Client: This site on small ribosomal subunit protein uS11 is a stretch of strands and loops where tryptophan, isoleucine and prolines mingle with histidines, threonines and a lysine. How does a binder cover the greasy parts while still satisfying the polar groups it shields from water?

The target is: MAKPAARPRKKVKKTVVDGIAHIHASFNNTIVTITDRQGNALSWATSGGSGFRGSRKSTPFAAQIAAERAGQAALEYGLKNLDVNVKGPGPGRESAVRALNSCGYKIASITDVTPIPHNGCRPPKKRRV

My starting minibinder, 63 residues long, is: QFGYPEEESNRIMAIYVRAEDGTIEAPQYLLDNIDYYVPDEMPEMKQILIESLEEYIAIERNQ

This is the structural model for those sequences.
Amino acid sequence: MAKPAARPRKKVKKTVVDGIAHIHASFNNTIVTITDRQGNALSWATSGGSGFRGSRKSTPFAAQIAAERAGQAALEYGLKNLDVNVKGPGPGRESAVRALNSCGYKIASITDVTPIPHNGCRPPKKRRV
Amino acid sequence: QFGYPEEESNRIMAIYVRAEDGTIEAPQYLLDNIDYYVPDEMPEMKQILIESLEEYIAIERNQ
Repeated sequence: MAKPAARPRKKVKKTVVDGIAHIHASFNNTIVTITDRQGNALSWATSGGSGFRGSRKSTPFAAQIAAERAGQAALEYGLKNLDVNVKGPGPGRESAVRALNSCGYKIASITDVTPIPHNGCRPPKKRRV
Repeated sequence: QFGYPEEESNRIMAIYVRAEDGTIEAPQYLLDNIDYYVPDEMPEMKQILIESLEEYIAIERNQ
């Protein structure tokens, strides 16, 4: 496949064997973004964009659907191996990981990168003298 | 996705993912400048990212 000039303004189907799945499980939505190891996004999907409304957007099933959609879209790049980074308080991280596995990816690692409250804001800012 | 150009939406999502690297400052900066990063032609994407960033920041501040 011939490449367009510079950073392609058209799709260039590259082969990406190793990637990272970024799962943000918020209270209102689950966002799954699949990137290469340099952080360039290959695909993304959300539970809200998958037809779920209201409180149902943050269920384990909604997370599963979002992960399936993003994972299926990323297969066109030849992606085989995923490291999974999970953030946020929402339920369904296990469901999202299982969905990526069902798409045929090899899940190499799963990391919960949710910020720990005591780590960055021990005292309330500007409250001390 | 929402019918947006795939390359542009992927670029914006890459910026969003990097903003979630575990510090509160990057998500706040992106939220404060969201109209610069996400064009008005992508309103569904903009709203989804705004809501996600607001919730993320609120959780981190609620120490």

Consultant: We can compare each variant with the reference, meaning the best design so far. The structures and outcomes all come from computation, with no experiment behind them.

Client: Binder Ser9, in helix 1, rests against target Trp44. Is Ser9Tyr likely to reinforce the interaction?

Consultant: No, it is predicted to undermine it severely. The variant has no reliable placement on the target, so there are no new contacts to read. Possibly the space beside Trp44 fits a serine but not a phenol ring.

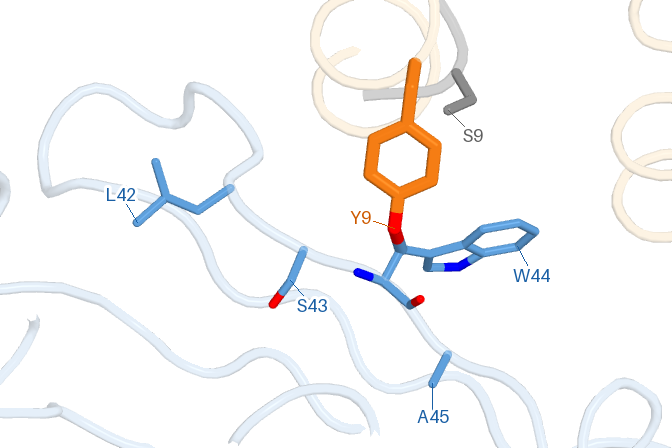
Ser9Tyr near target Ser43 and Trp44, with the old side chain gray, the new one orange and target residues blue. Throughout, dashed lines are the polar contacts of just the one model drawn; the text follows the consensus of the predictions, so the two can differ.

Client: Binder Met13, a turn further along, touches target Thr33 and Trp44. Is Met13Trp tolerated without loss of affinity?

Consultant: No, predicted affinity falls sharply, and the binder's position is again uncertain. A rigid indole probably cannot follow a surface that a flexible methionine can.

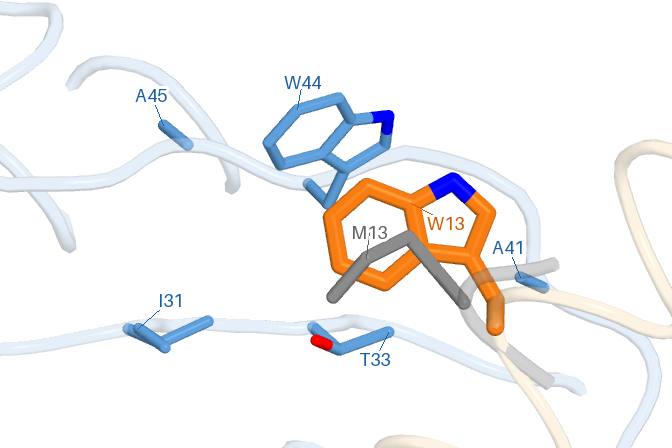
Met13Trp, laid onto the earlier design's pose, with target Ile31, Thr33 and Trp44.

Client: Binder Tyr56, in helix 3, lies against target His24, Lys87 and Pro115. How would you rate Tyr56Phe: helps, hurts, or neutral?

Consultant: It helps predicted binding, and this variant becomes the reference. The ring keeps target His24 and Lys87 and exchanges Pro115 for Ser26 and Gly88. Binder Tyr16 now touches His24 and binder Glu55 gains a hydrogen bond to target Asn28, although hydrogen bonds to His24 and a salt bridge to target Lys11 are lost elsewhere. The ring may settle more easily without a hydroxyl to accommodate.

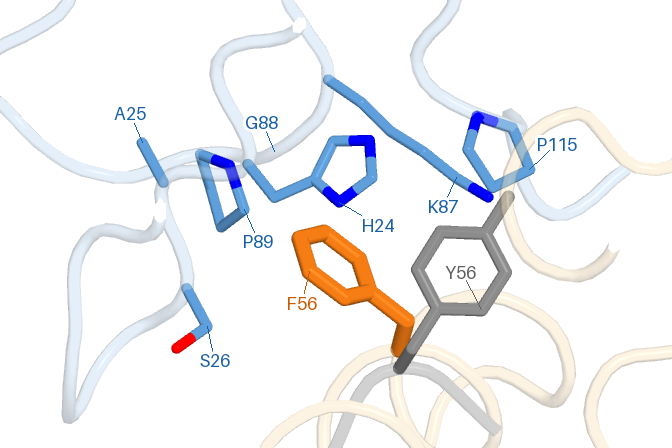
Tyr56Phe among target His24, Ser26, Lys87, Gly88 and Pro115.

Client: Binder Tyr36, in helix 2, has no lasting contact with the target. I'm deciding whether to order Tyr36Glu. Should it bind better or worse than the reference?

Consultant: Neither, the prediction is about the same, so Tyr36 stays. Glutamate does not engage the target either, which likely explains why such a different side chain matters so little.

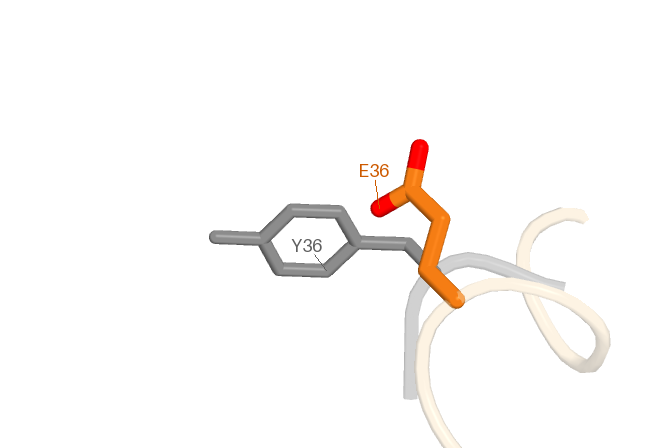
Tyr36Glu, with no target residue close enough to be drawn.

Client: Binder Ala14, in helix 1, only grazes target Gly39 and Ala41. If I introduce Ala14Leu, does binding go down?

Consultant: Yes, predicted binding drops steeply. Leucine presses on Gly39 and the binder shifts on the target. I infer that the helix passes too close here for a larger group, so a light contact need not mean spare room.

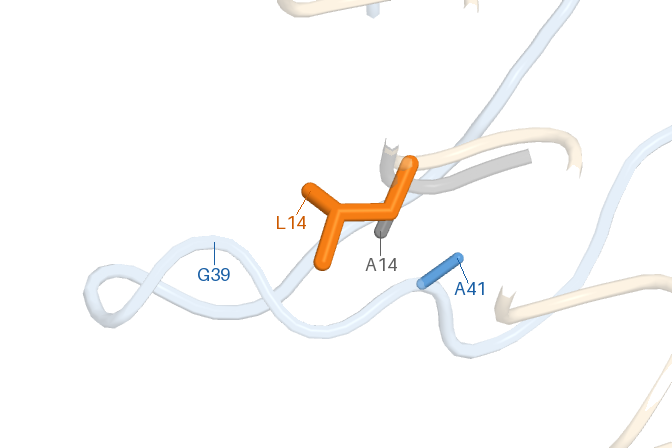
Ala14Leu beside target Gly39 and Ala41.

Client: Binder Glu20, in helix 1, touches target His24 and Lys87, with a salt bridge and a backbone hydrogen bond to the lysine. Binder Gly22, in a loop, and Ala26, in helix 2, have no regular partners. Would Glu20Ile, Gly22Ser and Ala26Ser together be a step backward?

Consultant: No, the prediction is more like standing still, and the reference is unchanged. Ile20 gives up the salt bridge but keeps the packing and the backbone bond, while neither serine engages the target. The bridge seems dispensable, though the substitutions could be offsetting one another.

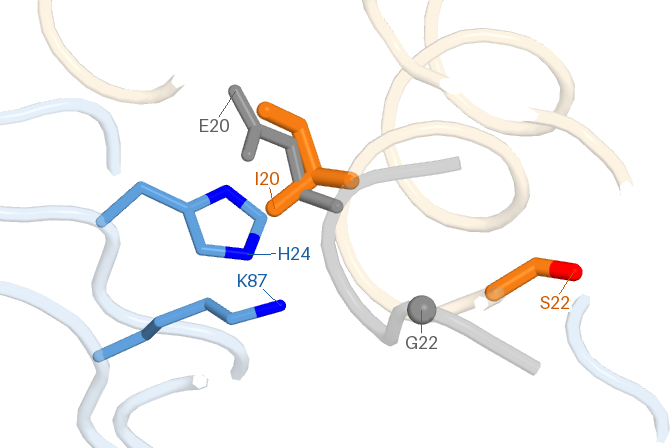
Glu20Ile and Gly22Ser with target His24 and Lys87.

Client: Back to binder Met13, against target Thr33 and Trp44. Is Met13Ala likely to reinforce the interaction?

Consultant: No, it is expected to weaken it greatly, and no dependable bound arrangement emerges. With both alanine and tryptophan faring badly, the position seems to need enough length to reach the target in a slim, adaptable shape.

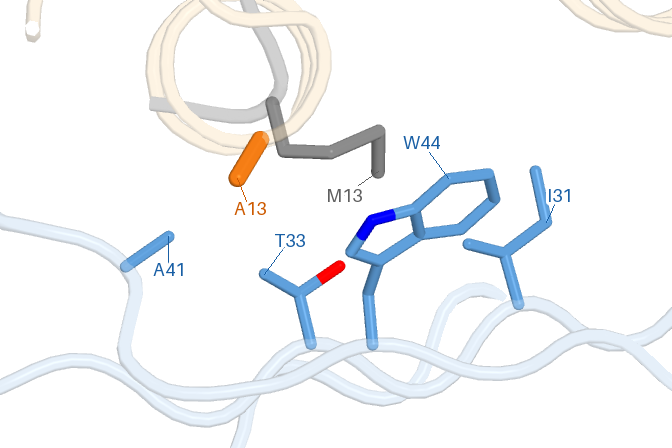
Met13Ala, laid onto the earlier design's pose, with target Thr33 and Trp44.

Client: Binder Asn10, in helix 1, sits against target Ala41 and hydrogen-bonds to its backbone. Is Asn10Asp tolerated without loss of affinity?

Consultant: No, the predicted loss is large. Aspartate still touches Ala41, but the hydrogen bond goes, as do packing on target Ser26 and binder Glu20's salt bridge. Asparagine's amide can donate a hydrogen bond to a backbone carbonyl and a carboxylate cannot, which probably explains why the similar shape is not enough.

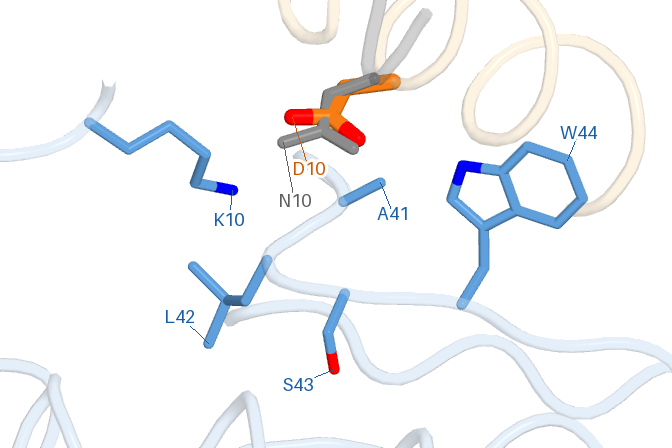
Asn10Asp near target Ala41, Leu42 and Ser43.

Client: Binder Phe2, in the opening loop, leans on target Trp44 and Gly49. Does Phe2Gln help, hurt, or come out neutral?

Consultant: It is computed to be neutral, so Phe2 stays. Glutamine holds neither contact, suggesting that this packing near the chain's end contributes little.

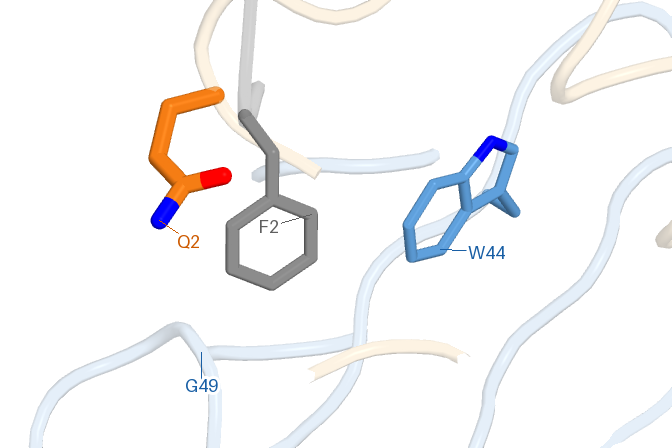
Phe2Gln with target Trp44 and Gly49.

Client: Binder Asn62, at the end of helix 3, touches target Pro117. If I order Asn62Tyr, should I expect better or worse binding?

Consultant: Neither, expect about the same, and the reference stands. Tyrosine only brushes Pro117, and binder Met13 loses its contact with target Thr33. Aromatic rings can stack on proline, but this one apparently does not.

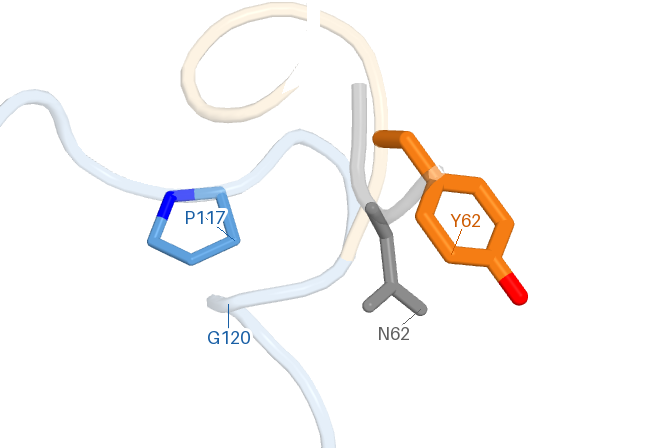
Asn62Tyr near target Pro117 and Gly120.

Client: Binder Met45, in helix 3, lies against target Trp44. So with Met45Phe, does binding go down?

Consultant: Yes, modelled binding drops. Phenylalanine still meets Trp44, so the contacts alone do not explain it. Methionine may simply mould to the indole better than a stiff ring does.

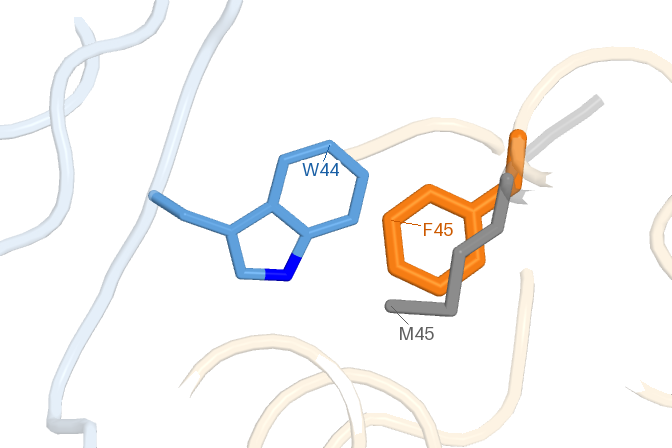
Met45Phe beside target Trp44.

Client: Returning to binder Asn62 and its contact with target Pro117, would Asn62Ser be a step backward?

Consultant: No, predicted binding stays level, and Asn62 is kept. Serine makes no persistent contact. Since larger and smaller replacements both loosen the hold on Pro117 without penalty, this position looks peripheral.

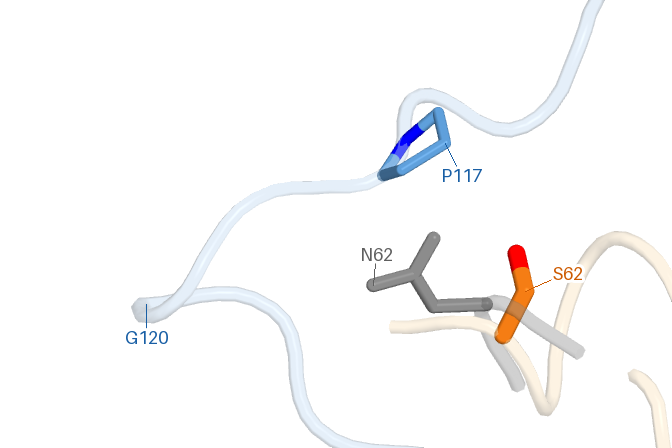
Asn62Ser near target Pro117 and Gly120.

Client: Binder Phe56 nestles among target His24, Ser26, Lys87 and Gly88. Is Phe56Leu likely to reinforce the interaction?

Consultant: No, it is predicted to undermine it. Leucine touches only target His24 and Pro115. Binder Tyr16 also stops packing against His24, and binder Ile59 leaves target Pro89. Hydrophobicity alone seems insufficient; a broad, flat ring probably fills this spot and helps seat its neighbours.

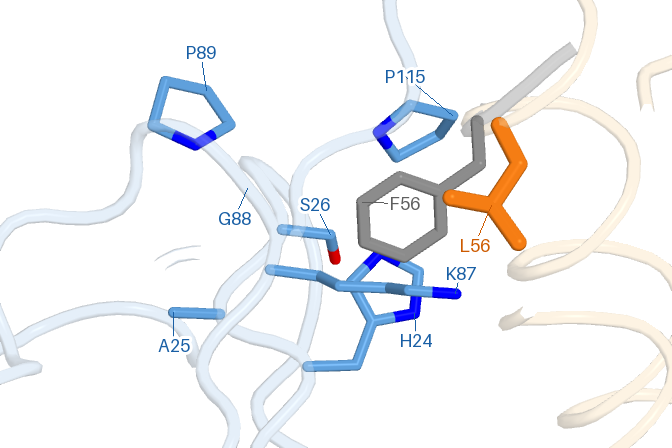
Phe56Leu among target His24, Ser26, Lys87, Pro89 and Pro115.

Client: Binder Pro27, in helix 2, has no consistent target partner. Is Pro27Lys tolerated without loss of affinity?

Consultant: Yes, and predicted affinity even improves, making this the reference. The new lysine lies near target Lys87, a like charge, so its own contacts do not explain the gain. Elsewhere, binder Val17 now touches target His24, binder Asp21 hydrogen-bonds to that histidine, and binder Phe56 reaches target Ala25. The binder loses Tyr16's hydrogen bond to His24 and Glu20's salt bridge to Lys87. Removing proline may free the backbone to adjust.

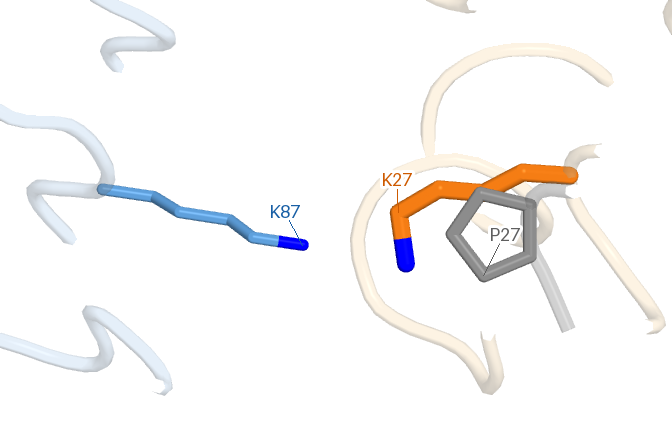
Pro27Lys with target Lys87.

Client: Binder Glu20 now touches target His24 and keeps its backbone bond to target Lys87, while the binder's loop residues Gly3 and Gly22 have no stable contacts. How do you rate Gly3Asp, Glu20Ile and Gly22Ser together?

Consultant: They help predicted binding, and all three enter the reference. Ile20 makes the same contacts as the glutamate, and Asp3 and Ser22 find no partner, so the contacts offer no explanation. Glu20Ile and Gly22Ser also belong to the earlier neutral combination, but that does not single out Gly3Asp, because both the reference and the third substitution differ.

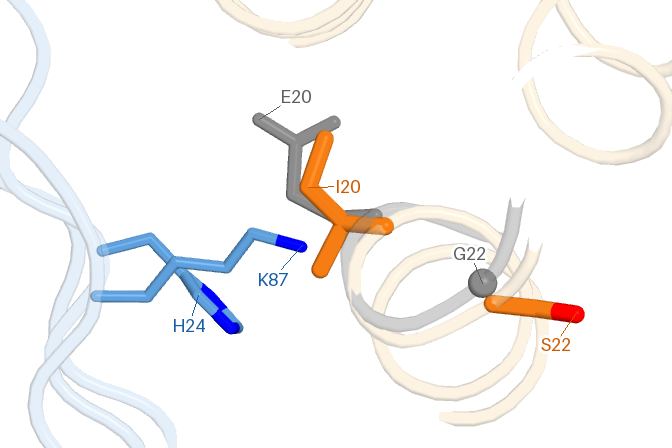
Glu20Ile and Gly22Ser beside target His24 and Lys87.

Client: Binder Ile20 has that His24 contact and backbone bond to Lys87 on the target. I'm considering ordering Ile20Met. Better or worse than the reference?

Consultant: Neither, it is predicted to be about the same, so Ile20 stays. Methionine preserves both interactions. Binder Tyr16 regains its hydrogen bond to His24 as binder Val17 and Asp21 lose touch with it, so there may be several comparable ways to surround this histidine.

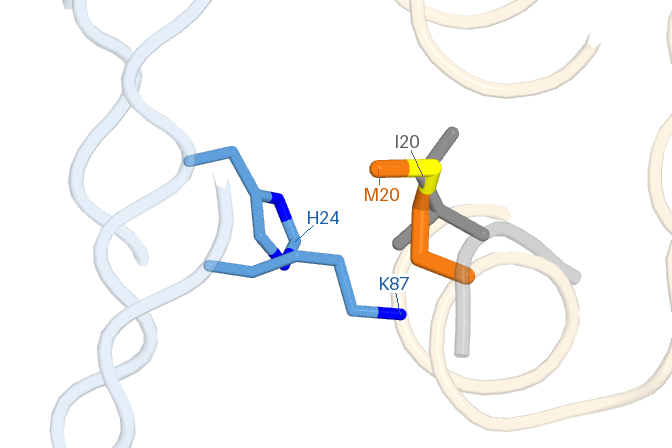
Ile20Met beside target His24 and Lys87.

Client: Binder Arg18, in helix 1, skims target Gly39. In helix 3, binder Leu49 skims target Ile31, and binder Glu55 packs against and hydrogen-bonds to target Ser26 and Asn28. If I introduce Arg18Tyr, Leu49Met and Glu55Gln, does binding go down?

Consultant: No, it holds steady in the prediction, and none is carried forward. Tyr18 and Met49 make no sustained contact. Gln55 loses the glutamate's hydrogen bonds but lies against target Ser26 and Phe27 and bonds to the Phe27 backbone. That loop may accept either polar partner, although the individual effects cannot be separated.

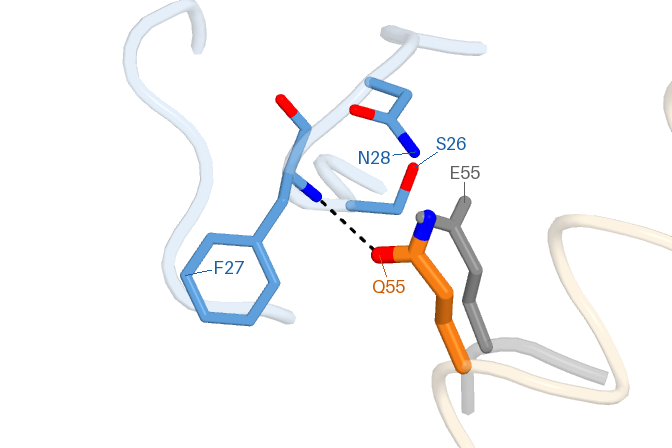
Glu55Gln with target Ser26, Phe27 and Asn28.

Client: Binder Phe2 covers target Trp44 and Gly49, binder Glu6 in helix 1 sits near the like charge of target Glu76, and the binder's last residue, Gln63, touches target Pro117. Would Phe2Asn, Glu6Asp and Gln63Ala be a step backward?

Consultant: Yes, computed binding worsens. Asn2 and Asp6 have no firm contacts, Ala63 only grazes target Pro115 and Pro117, and binder Gln1 comes off target Ala45. Losing Phe2's ring is harmless in Phe2Gln, so loosening both ends at once may be the cost, but no single substitution can be blamed.

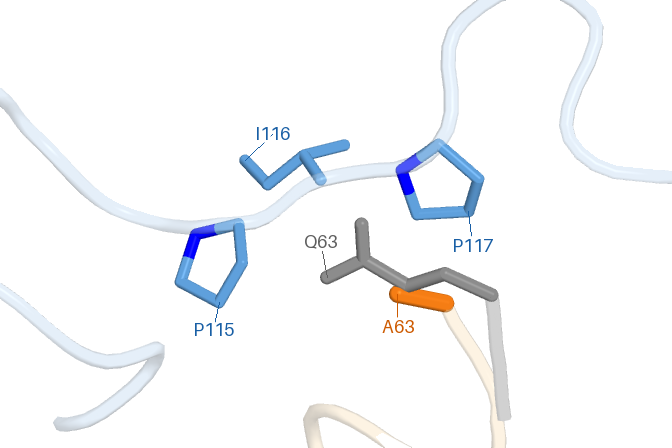
Gln63Ala near target Pro115, Ile116 and Pro117.

Client: Binder Asn10 hydrogen-bonds to the backbone of target Ala41 and Leu42, binder Ile15 in helix 1 has no regular contact, and binder Phe56 touches target His24, Ala25, Ser26, Lys87 and Gly88. Are Asn10Leu, Ile15Thr and Phe56Tyr likely to reinforce the interaction?

Consultant: No, together they are predicted to weaken it. Leu10 lies along target Ala41, Leu42 and Ser43 without the hydrogen bonds, and Thr15 stays uninvolved. Tyr56 bonds to the backbone of target Ala25 and Lys87, while binder Ser9 loses its packing and hydrogen bond with target Trp44. Earlier variants make both the missing amide and the restored hydroxyl plausible causes, but this one isolates neither.

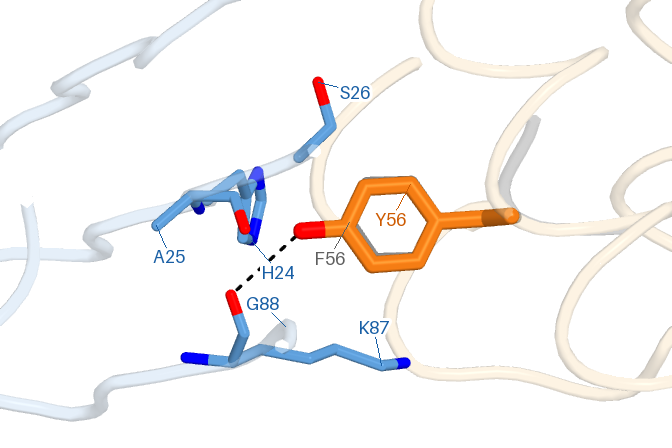
Phe56Tyr among target His24, Ala25, Ser26, Lys87 and Gly88.

Client: Which design comes out best overall?

Consultant: The one carrying Gly3Asp, Glu20Ile, Gly22Ser, Pro27Lys and Tyr56Phe. It is predicted to bind far better than the start, with a confidently modelled interface.

Its sequence is: QFDYPEEESNRIMAIYVRAIDSTIEAKQYLLDNIDYYVPDEMPEMKQILIESLEEFIAIERNQ

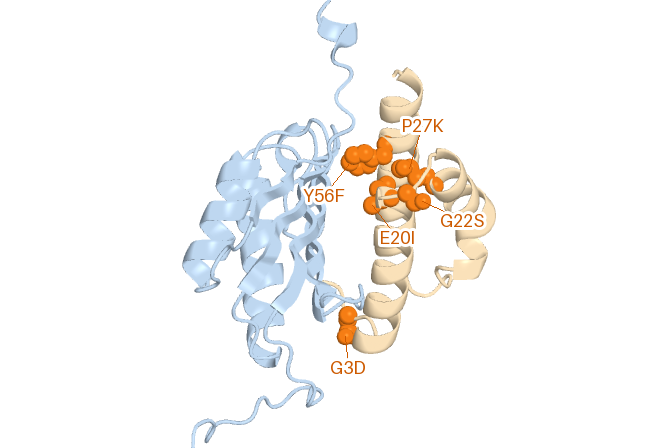
The final complex, with the target pale blue, the binder pale orange and side chains that differ from the start as orange spheres.

Client: So what does this target want from a binder?

Consultant: The predictions favor a close fit by helices 1 and 3. In binder helix 1, that means small residues at 9 and 14, an asparagine at 10 to bond with the backbone of target Ala41 and Leu42, and a flexible methionine at 13 against target Thr33 and Trp44. Binder Tyr16, Val17, Ile20 and Asp21 surround target His24, with methionine serving about as well at 20.

In binder helix 3, they favor methionine over phenylalanine at 45, and phenylalanine over tyrosine or leucine at 56. A polar residue at 55 bonds to the target loop beside Ser26. In helix 2, lysine is preferred to proline at 27, perhaps indirectly.

Binder positions 2, 36 and 62 tolerate the single substitutions tried, but changing both ends of the chain together looks risky. Above all, the predictions argue against adding bulk at 9 or 14, making 13 much larger or smaller, and removing the hydrogen-bond donor at 10.